# Fitting a helical minibinder to an RsbRD N-terminal domain

A tryptophan, with its broad aromatic face, marks the binding site on our target, an RsbT co-antagonist protein rsbRD N-terminal domain-containing protein from Balneolaceae. The rest of this largely helical site mixes nonpolar and charged side chains. All structures and outcomes here come from computation, not laboratory measurement.

Target: MNLNNLLRSDRQEIIDWASESLARCPLKHYRESDPEENKERLSRLFDLAESCIHTKNLIPMMEYSKKIGEERYRQHFDLEEVHVAFNVLEEAIWTKITEKVEPKYYPQAFGMVSTVLGFGKETLAVTYVSLSSQKGKMKSLNLSGMFQSS

Starting binder: NNLLDLAKLVDNDPNVPAWMRHRIRRLLEILEEFIEEFKEDNGGGFTDEQKKAIRQYLGVIKSDFDLFGPLGFDFSDFFDEIKDVVEEILDQ

This is the structural model for those sequences.
């Protein structure tokens, strides 16, 4: 099974797994959060990631990650707490890749997921560091070579 | 520059998948950019807020490295080297 078919066919199972992982998170804001809102946010992140993988366009992920980073910073989330949603989703997709993708295609499948969700996490980190240090805008992230295959 | 030298060690490791090497290189490049920009702002020193921000980003790097564990890649010693370099820089 290729990555695009996997994301389409297993969408709900991936989101449910990630949502269950997030519900077990011991961090303050997730222990106090509404599980249905978290699942909706994971669903939006999944759909965004799938779209970015399909189009090979990171701009929507950059825009989303800057927006959510600014919102969570104002809500006093630690950066680690914001990353957990990305991490649980990435881990759930990686688990599906190991189960359903042929090993010869692992580099492409893992590479695409890591590029898109990793970039989202990079953008969150840059946003948080800029806000917490009261620093002006940081140098723009380099998008060159983000979708290299090996 | 010690951080870029550490990035080269991973870039040259044939046992690490190319996508993973790329991810790690980007994390270290971003870390270096934070450090360089903050040094320029303060003439070589770091405020307490800047140190906290850099240490928060170290936590992000550790979290990413921990995700590689189930895939069979243990970067805990490598992360400790990164942390040691950064803490030495921040103590200047």
């Amino acid at each position: 099974m290729n990555l695009n078919n996997l994301l389409r066919s297993d969408r709900q199972e991936i989101i449910d797994w990630a949502s269950e992982s997030l519900a077990r998170c011991p961090l303050k804001h997730y222990r106090e959060s509404d599980p249905e809102e978290n699942k909706e946010r994971l669903s939006r992140l999944f759909d965004l990631a799938e779209s970015c993988i399909h189009t090979k366009n990171l701009i929507p992920m950059m825009e989303y990650s800057k927006k959510i980073g600014e919102e969570r910073y104002r809500q006093h989330f630690d950066l680690e707490e914001v990353h957990v949603a990305f991490n649980v989703l990435e881990e759930a997709i990686w688990t599906k890749i190991t189960e359903k993708v042929e090993p010869k295609y692992y580099p492409q499948a893992f590479g695409m997921v890591s590029t898109v969700l990793g970039f989202g996490k990079e953008t969150l980190a840059v946003t948080y560091v800029s806000l917490s240090s009261q620093k002006g805008k940081m140098k723009s992230l380099n998008l060159s070579g983000m979708f290299q295959s090996s | 520059n010690n951080l870029l030298d550490l990035a080269k060690l991973v870039d040259n490791d044939p046992n690490v998948p190319a996508w993973m090497r790329h991810r790690i290189r980007r994390l270290l490049e971003i870390l270096e950019e934070f450090i360089e920009e903050f040094k320029e702002d303060n003439g070589g020193g770091f405020t307490d807020e800047q140190k906290k921000a850099i240490r928060q980003y170290l936590g992000v790097i550790k979290s990413d490295f921990d995700l590689f564990g189930p895939l069979g890649f243990d970067f805990s010693d490598f992360f400790d080297e990164i942390k040691d370099v950064v803490e030495e820089i921040l103590d200047q």

The 92-residue binder meets the site with its second and third helices, and its W19, L67, F68 and L71 gather around that tryptophan, target W94. Each round makes replacements in the binder and compares the result with the reference, the best design so far.

## Round 1: I30L + D41E

In helix 2, I30 rests against target E122 and L141, while D41 forms a salt bridge with target K135. The variant's affinity is estimated to be higher than the starting design's, so it becomes the reference.

L30 adds target V126 to its contacts, and E41 trades the salt bridge for packing on target K135 and a hydrogen bond to S133. Leucine, branching farther from the backbone, may reach the valine more easily, although either replacement could explain the gain.

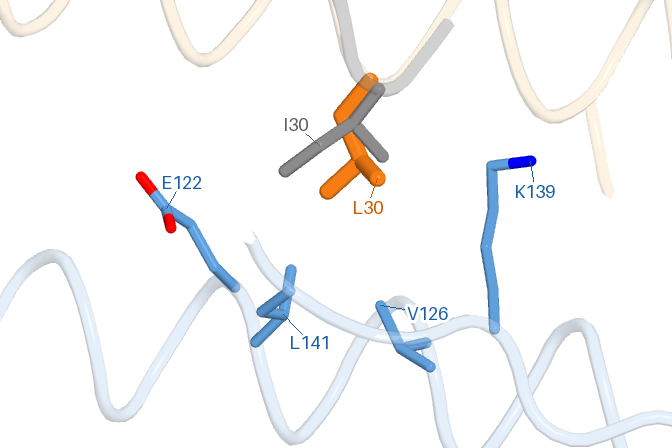
I30L near target E122, V126 and L141, with the old side chain gray, the new one orange and target residues blue. Each close-up shows one of several predicted models, with close polar atoms joined by dashes; a bond that most other predictions lack is treated as absent in the text.

## Round 2: F34Q + L71E

F34 in helix 2 covers target A125, V126 and V129, and L71 in helix 3 lies against target W94 and F110. With both replacements, the binder is predicted to fall far short of the reference, which stands.

No reliable bound arrangement emerges, so new contacts cannot be described. Putting polar groups against two hydrophobic patches is the likely cause, but their shares cannot be separated.

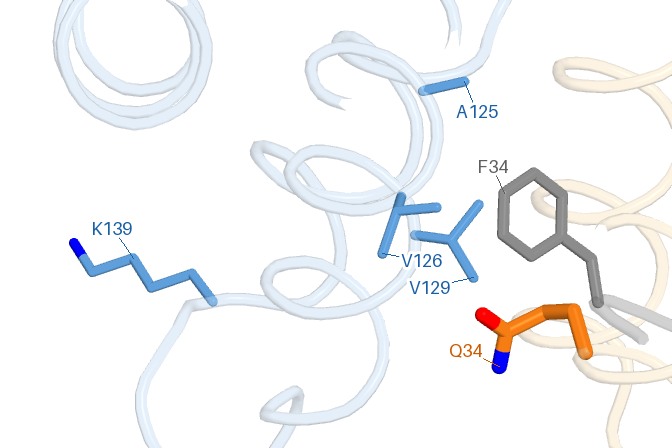
F34Q with target A125, V126 and V129.

## Round 3: E41D + L67N

E41 contacts target S133 and K135, while L67 in helix 3 leans on target N87 and W94. Modelled binding is about as strong as in the reference, and neither replacement is kept.

D41 recovers its salt bridge, and N67 gives up the tryptophan for a hydrogen bond to the backbone of target N87. These polar contacts may offset the lost packing. That aspartate is tolerated again also hints that I30L mattered more in round 1.

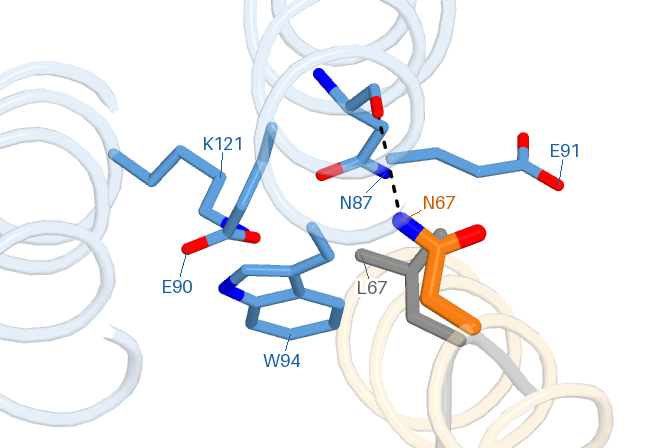
L67N near target N87 and W94.

## Round 4: L30I + E33Y

L30 touches target E122, V126 and L141, whereas nearby E33 only grazes target K139. The predicted effect on binding is negative, and the pair is discarded.

Y33 lies along target K139 and hydrogen-bonds to its backbone, but I30 retains only target E122. Lost nonpolar packing would fit round 1, though the tyrosine may also carry a cost.

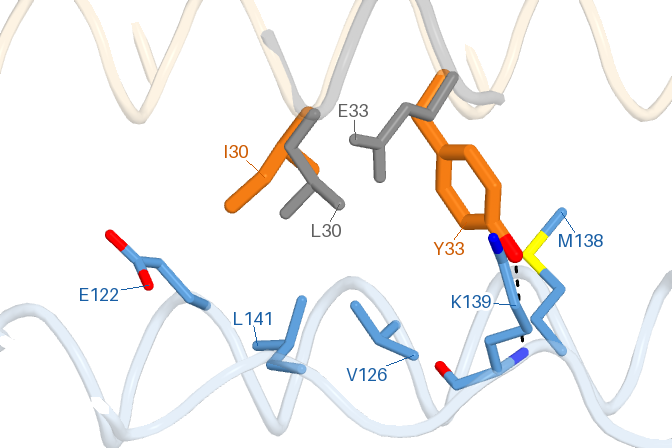
L30I + E33Y with target E122, V126, K139 and L141.

## Round 5: E49A + G59V

In helix 3, E49 brushes target Y73 and S132, and G59 makes no lasting contact. Estimated affinity rises above that of the reference, and both replacements are carried forward.

A49 scarcely meets the target, while V59 packs against target E80. Binder A53 settles on target V129, and binder E37 and E41 form salt bridges with target K135, although E41 loses its hydrogen bond. Added packing, removal of a flexible glycine or loss of a peripheral charge could each contribute.

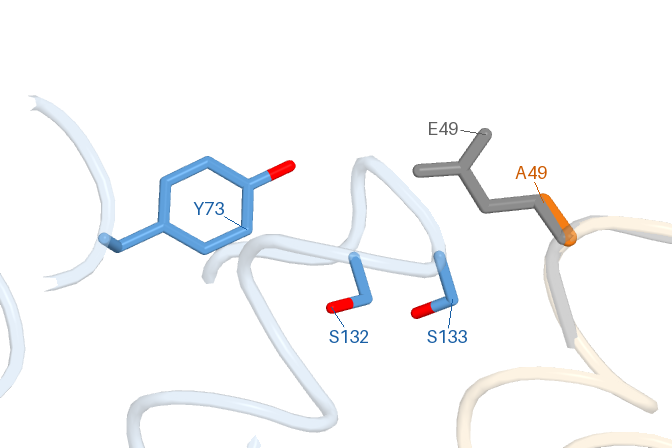
E49A near target Y73, S132 and S133.

## Round 6: H22E + L30Q

H22 in helix 2 has no steady partner, while L30 sits against target E122, V126 and L141. With these replacements, the binder is expected to underperform the reference, so they are dropped.

E22 also lacks a partner, and Q30 barely reaches target V126. Binder R26 loses its hydrogen bond to target N142, and binder F34 leaves target A125. A polar amide probably suits this spot less well than leucine, though the new charge at 22 may matter too.

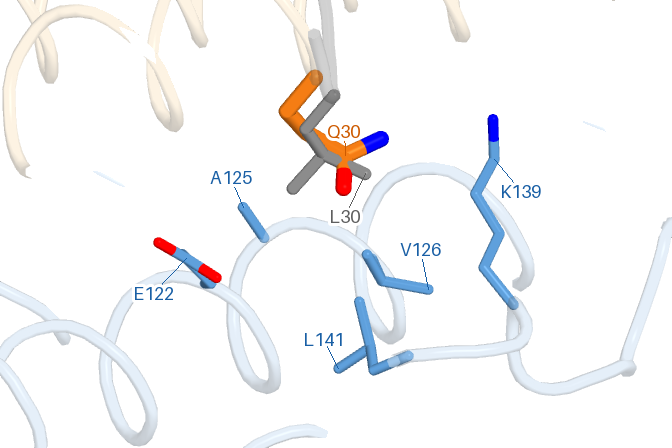
L30Q with target E122, V126 and L141.

## Round 7: E41D + V60Y

E41 pairs with target K135, and V60 in helix 3 nestles against target L79, E80 and H83. The computed interaction is about as strong as in the reference, which is retained.

Y60 keeps target H83 but otherwise turns to K121 and A125. Both binder D41 and E37 lack salt bridges to target K135. The ring seems to exchange contacts without a net benefit.

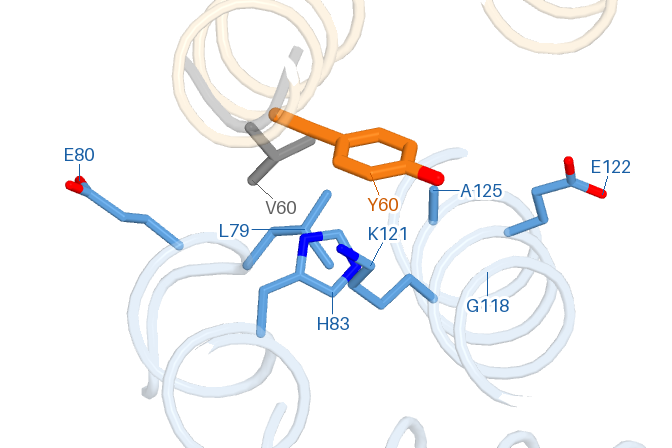
V60Y among target L79, E80, H83, K121 and A125.

## Round 8: W19V + R26V

In helix 2, W19 spans target W94, F110, G111 and S114. R26 packs on target E122 and M146, forms a salt bridge with E122 and hydrogen-bonds to the backbone of N142. The predicted effect is unfavorable, and the reference stays.

V19 reaches only target F110 and G111, and V26 merely rests on target E122. Valine is probably too small to replace the indole ring, but the arginine's polar bonds vanish at the same time.

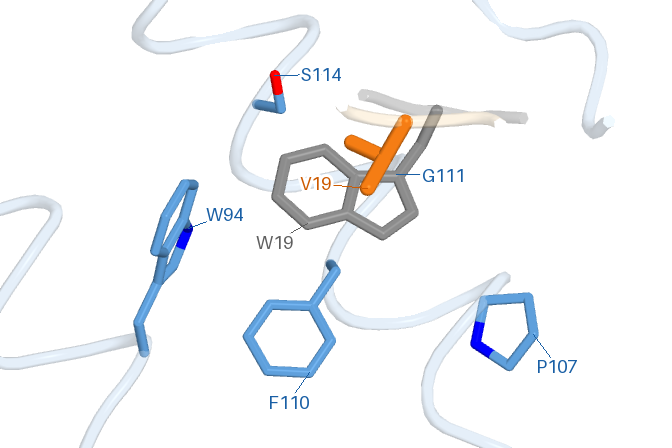
W19V with target W94, F110, G111 and S114.

## Round 9: A53L + D64M

In helix 3, A53 touches target V129, and D64 forms a salt bridge with target K121. The variant's estimated affinity is close to that of the reference, and it is not adopted.

L53 extends to target L79 and Y128, while M64 lies against target K121 without pairing charges. The binder's salt bridges to target K135 also disappear, so extra packing may be balancing electrostatic losses.

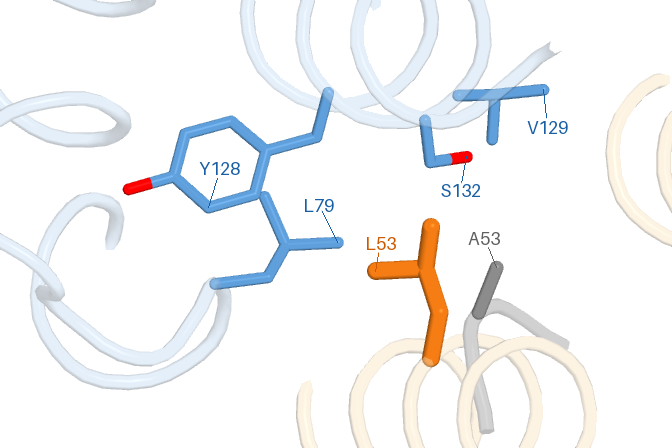
A53L near target L79, Y128 and V129.

## Round 10: S63L + P70R

S63 and P70, both in helix 3, make only glancing contact with target N87 and E91, respectively. With these replacements the binder is predicted to outbind the reference, and it takes over that role.

L63 packs on target E80 and H83, and R70 forms a salt bridge with target E91. Binder D64 gains a hydrogen bond to target N87, and binder L67 reaches target E90. Better coverage and charge pairing may help, as may removing a proline, which lacks the backbone hydrogen a helix normally uses.

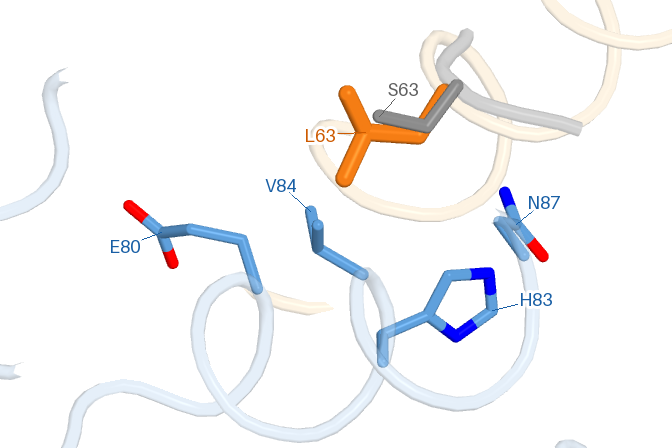
S63L with target E80, H83 and N87.

## Round 11: E33L + F68M

E33 now rests on target K139, and F68 in helix 3 meets target W94. Modelled binding matches the reference closely, so nothing is carried forward.

L33 shifts to target M146, while M68 only skims the tryptophan. Either this aromatic contact contributes little or the leucine compensates for it.

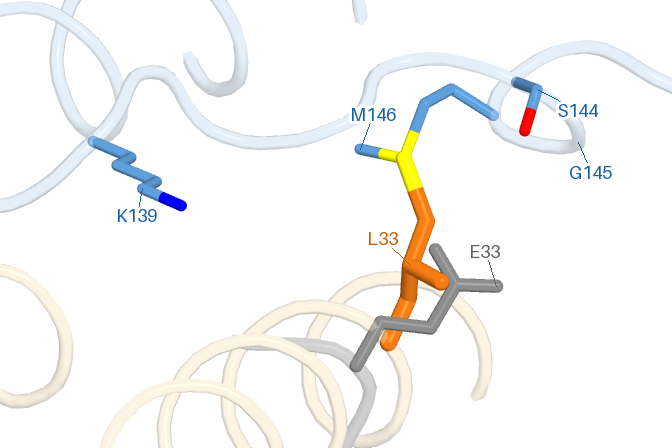
E33L near target K139 and M146.

## Round 12: E37D + L63A

E37 in helix 2 forms a salt bridge with target K135, and L63 covers target E80 and H83. The computed effect is neutral, leaving the reference unchanged.

A63 hardly touches the target, while binder D37 and E33 both pair with target K139. Leucine at 63 may be dispensable, or the rearranged salt bridges may mask its loss.

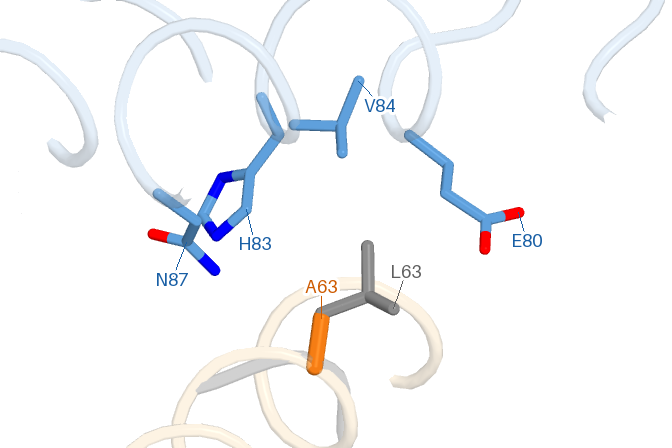
L63A with target E80, H83 and N87.

## Round 13: R26S + Q56N

R26 engages target E122, N142 and M146, and Q56 in helix 3 lies on target L79. Affinity is estimated to stay near that of the reference, and the pair is set aside.

Both shorter side chains make only faint contact, S26 with target E122 and N56 with target L79. The arginine's bonds apparently add little, perhaps because water competes for them. This points to W19V as the likelier cause of the loss in round 8.

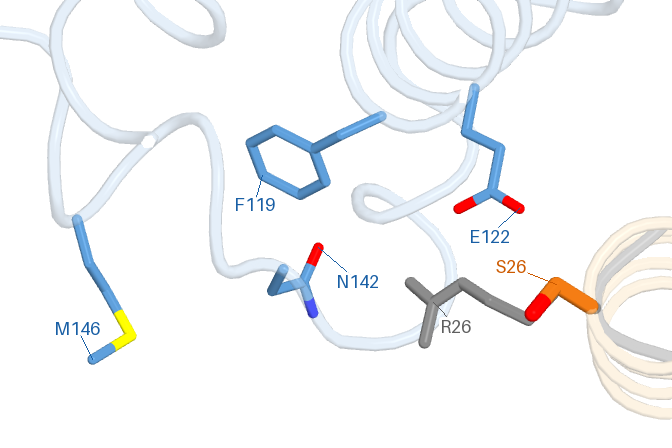
R26S near target E122, N142 and M146.

## Round 14: A53M + V59Y

A53 contacts target V129, and V59 contacts target E80. With both enlarged, the binder is expected to track the reference closely, and neither replacement is kept.

M53 spreads across target L79, Y128, V129 and S132, while Y59 stays on target E80. However, binder L30 leaves target V126 and binder F38 leaves target S133. As in round 9, bulk at 53 seems to gain contacts locally while others slip away.

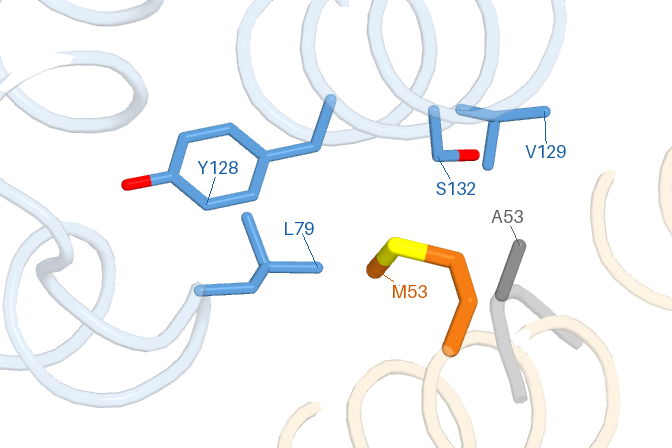
A53M among target L79, Y128, V129 and S132.

## Round 15: A7L + E37D

A7 in helix 1 has no persistent target contact, while E37 pairs with target K135. Predicted binding is about as strong as in the reference, which remains in place.

L7 likewise stays clear of the interface, and D37 bridges target K135 and K139. Either acid appears adequate beside these flexible lysines.

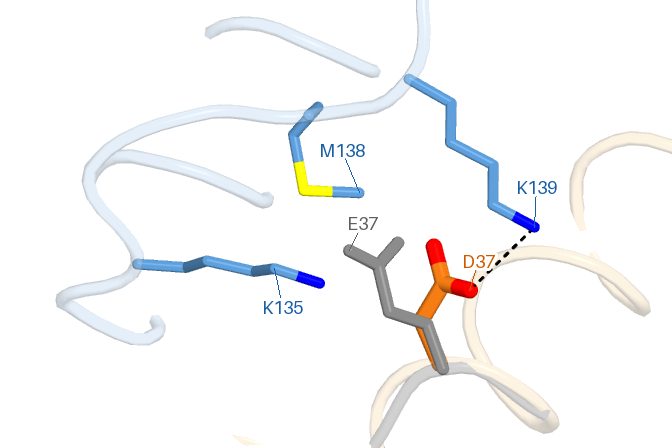
E37D with target K135 and K139.

## Round 16: E33K + L63Q

E33 lies against target K139, and L63 against target E80 and H83. The modelled effect on binding is neutral, and the variant is not taken further.

K33 makes no steady contact, plausibly because it shares the target lysine's charge. Q63 preserves the leucine's packing and hydrogen-bonds to the backbone of target E80, suggesting that position 63 need not be hydrophobic.

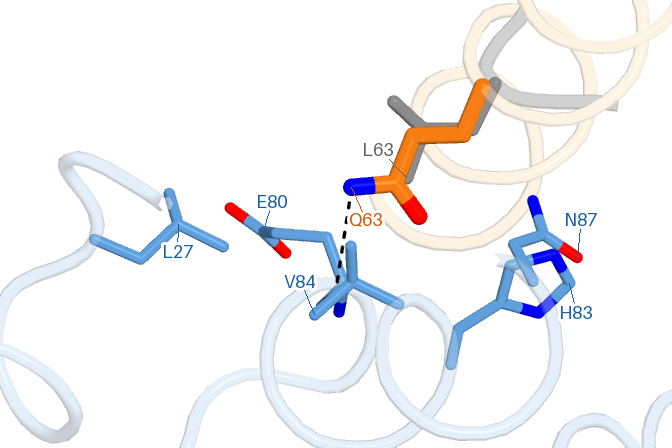
L63Q near target E80 and H83.

## Round 17: V59L + D64E

V59 touches target E80, while D64 hydrogen-bonds to target H83 and N87 and pairs with K121. Estimated affinity is similar to that of the reference, so the reference holds.

L59 stays on target E80, and E64 keeps the aspartate's polar bonds. Both replacements conserve the original chemistry, which probably explains the result.

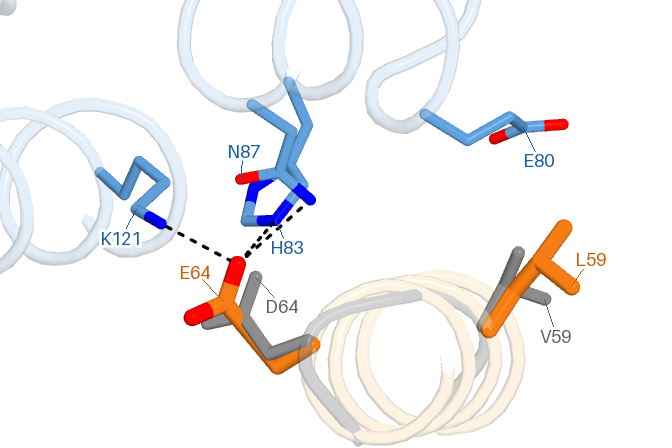
V59L + D64E with target E80, H83, N87 and K121.

## Round 18: R26S + R70H

R26 and R70 form salt bridges with target E122 and E91, respectively. Without these arginines, the binder is still predicted to keep pace with the reference, and neither replacement is adopted.

S26 again barely meets target E122, while H70 packs against and hydrogen-bonds to target E91. A full positive charge at 70 therefore seems unnecessary.

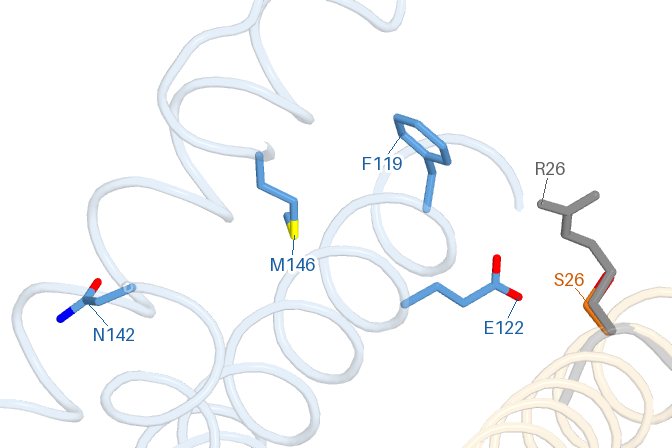
R26S with target E122, N142 and M146.

## What the target wants from a binder

The best design comes from round 10 and carries I30L + D41E + E49A + G59V + S63L + P70R. It is predicted to bind far better than the start, with a confidently modelled interface.

Final binder: NNLLDLAKLVDNDPNVPAWMRHRIRRLLELLEEFIEEFKEENGGGFTDAQKKAIRQYLVVIKLDFDLFGRLGFDFSDFFDEIKDVVEEILDQ

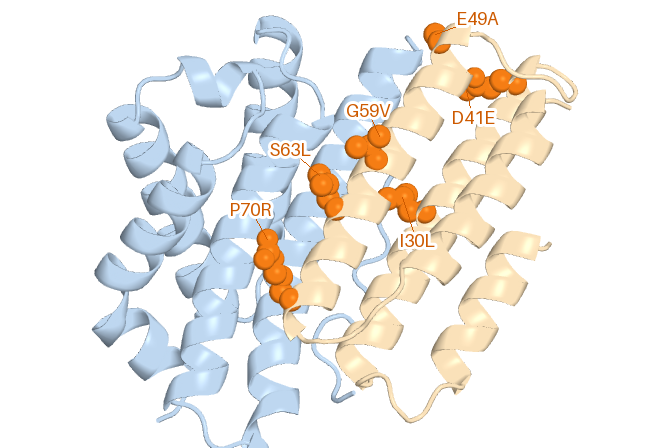
The final complex, with the target pale blue, the binder pale orange and side chains that differ from the start as orange spheres.

The predictions favor nonpolar cover over two target patches. Binder W19 and L71 supply a large aromatic and an aliphatic side chain against target W94 and F110, while binder L30 and F34 cover the surface around target V126 and V129. Shrinking 19, making 34 and 71 polar, or putting isoleucine or glutamine at 30 is best avoided, although each was tested alongside another replacement.

Along binder helix 3, the predictions favor alanine at 49 together with a side chain at 59 that reaches target E80, whether valine, leucine or tyrosine. They also favor replacing the starting serine and proline at 63 and 70. Position 63 then accepts varied chemistry, and 70 takes arginine or histidine as a polar partner for target E91.

Acids at binder positions 37, 41 and 64 complement target K135 and K121, but no single salt bridge appears essential, and extra bulk at 53 or 60 brings no predicted gain. Above all, the predictions favor keeping well-fitted hydrophobic side chains over the two nonpolar patches.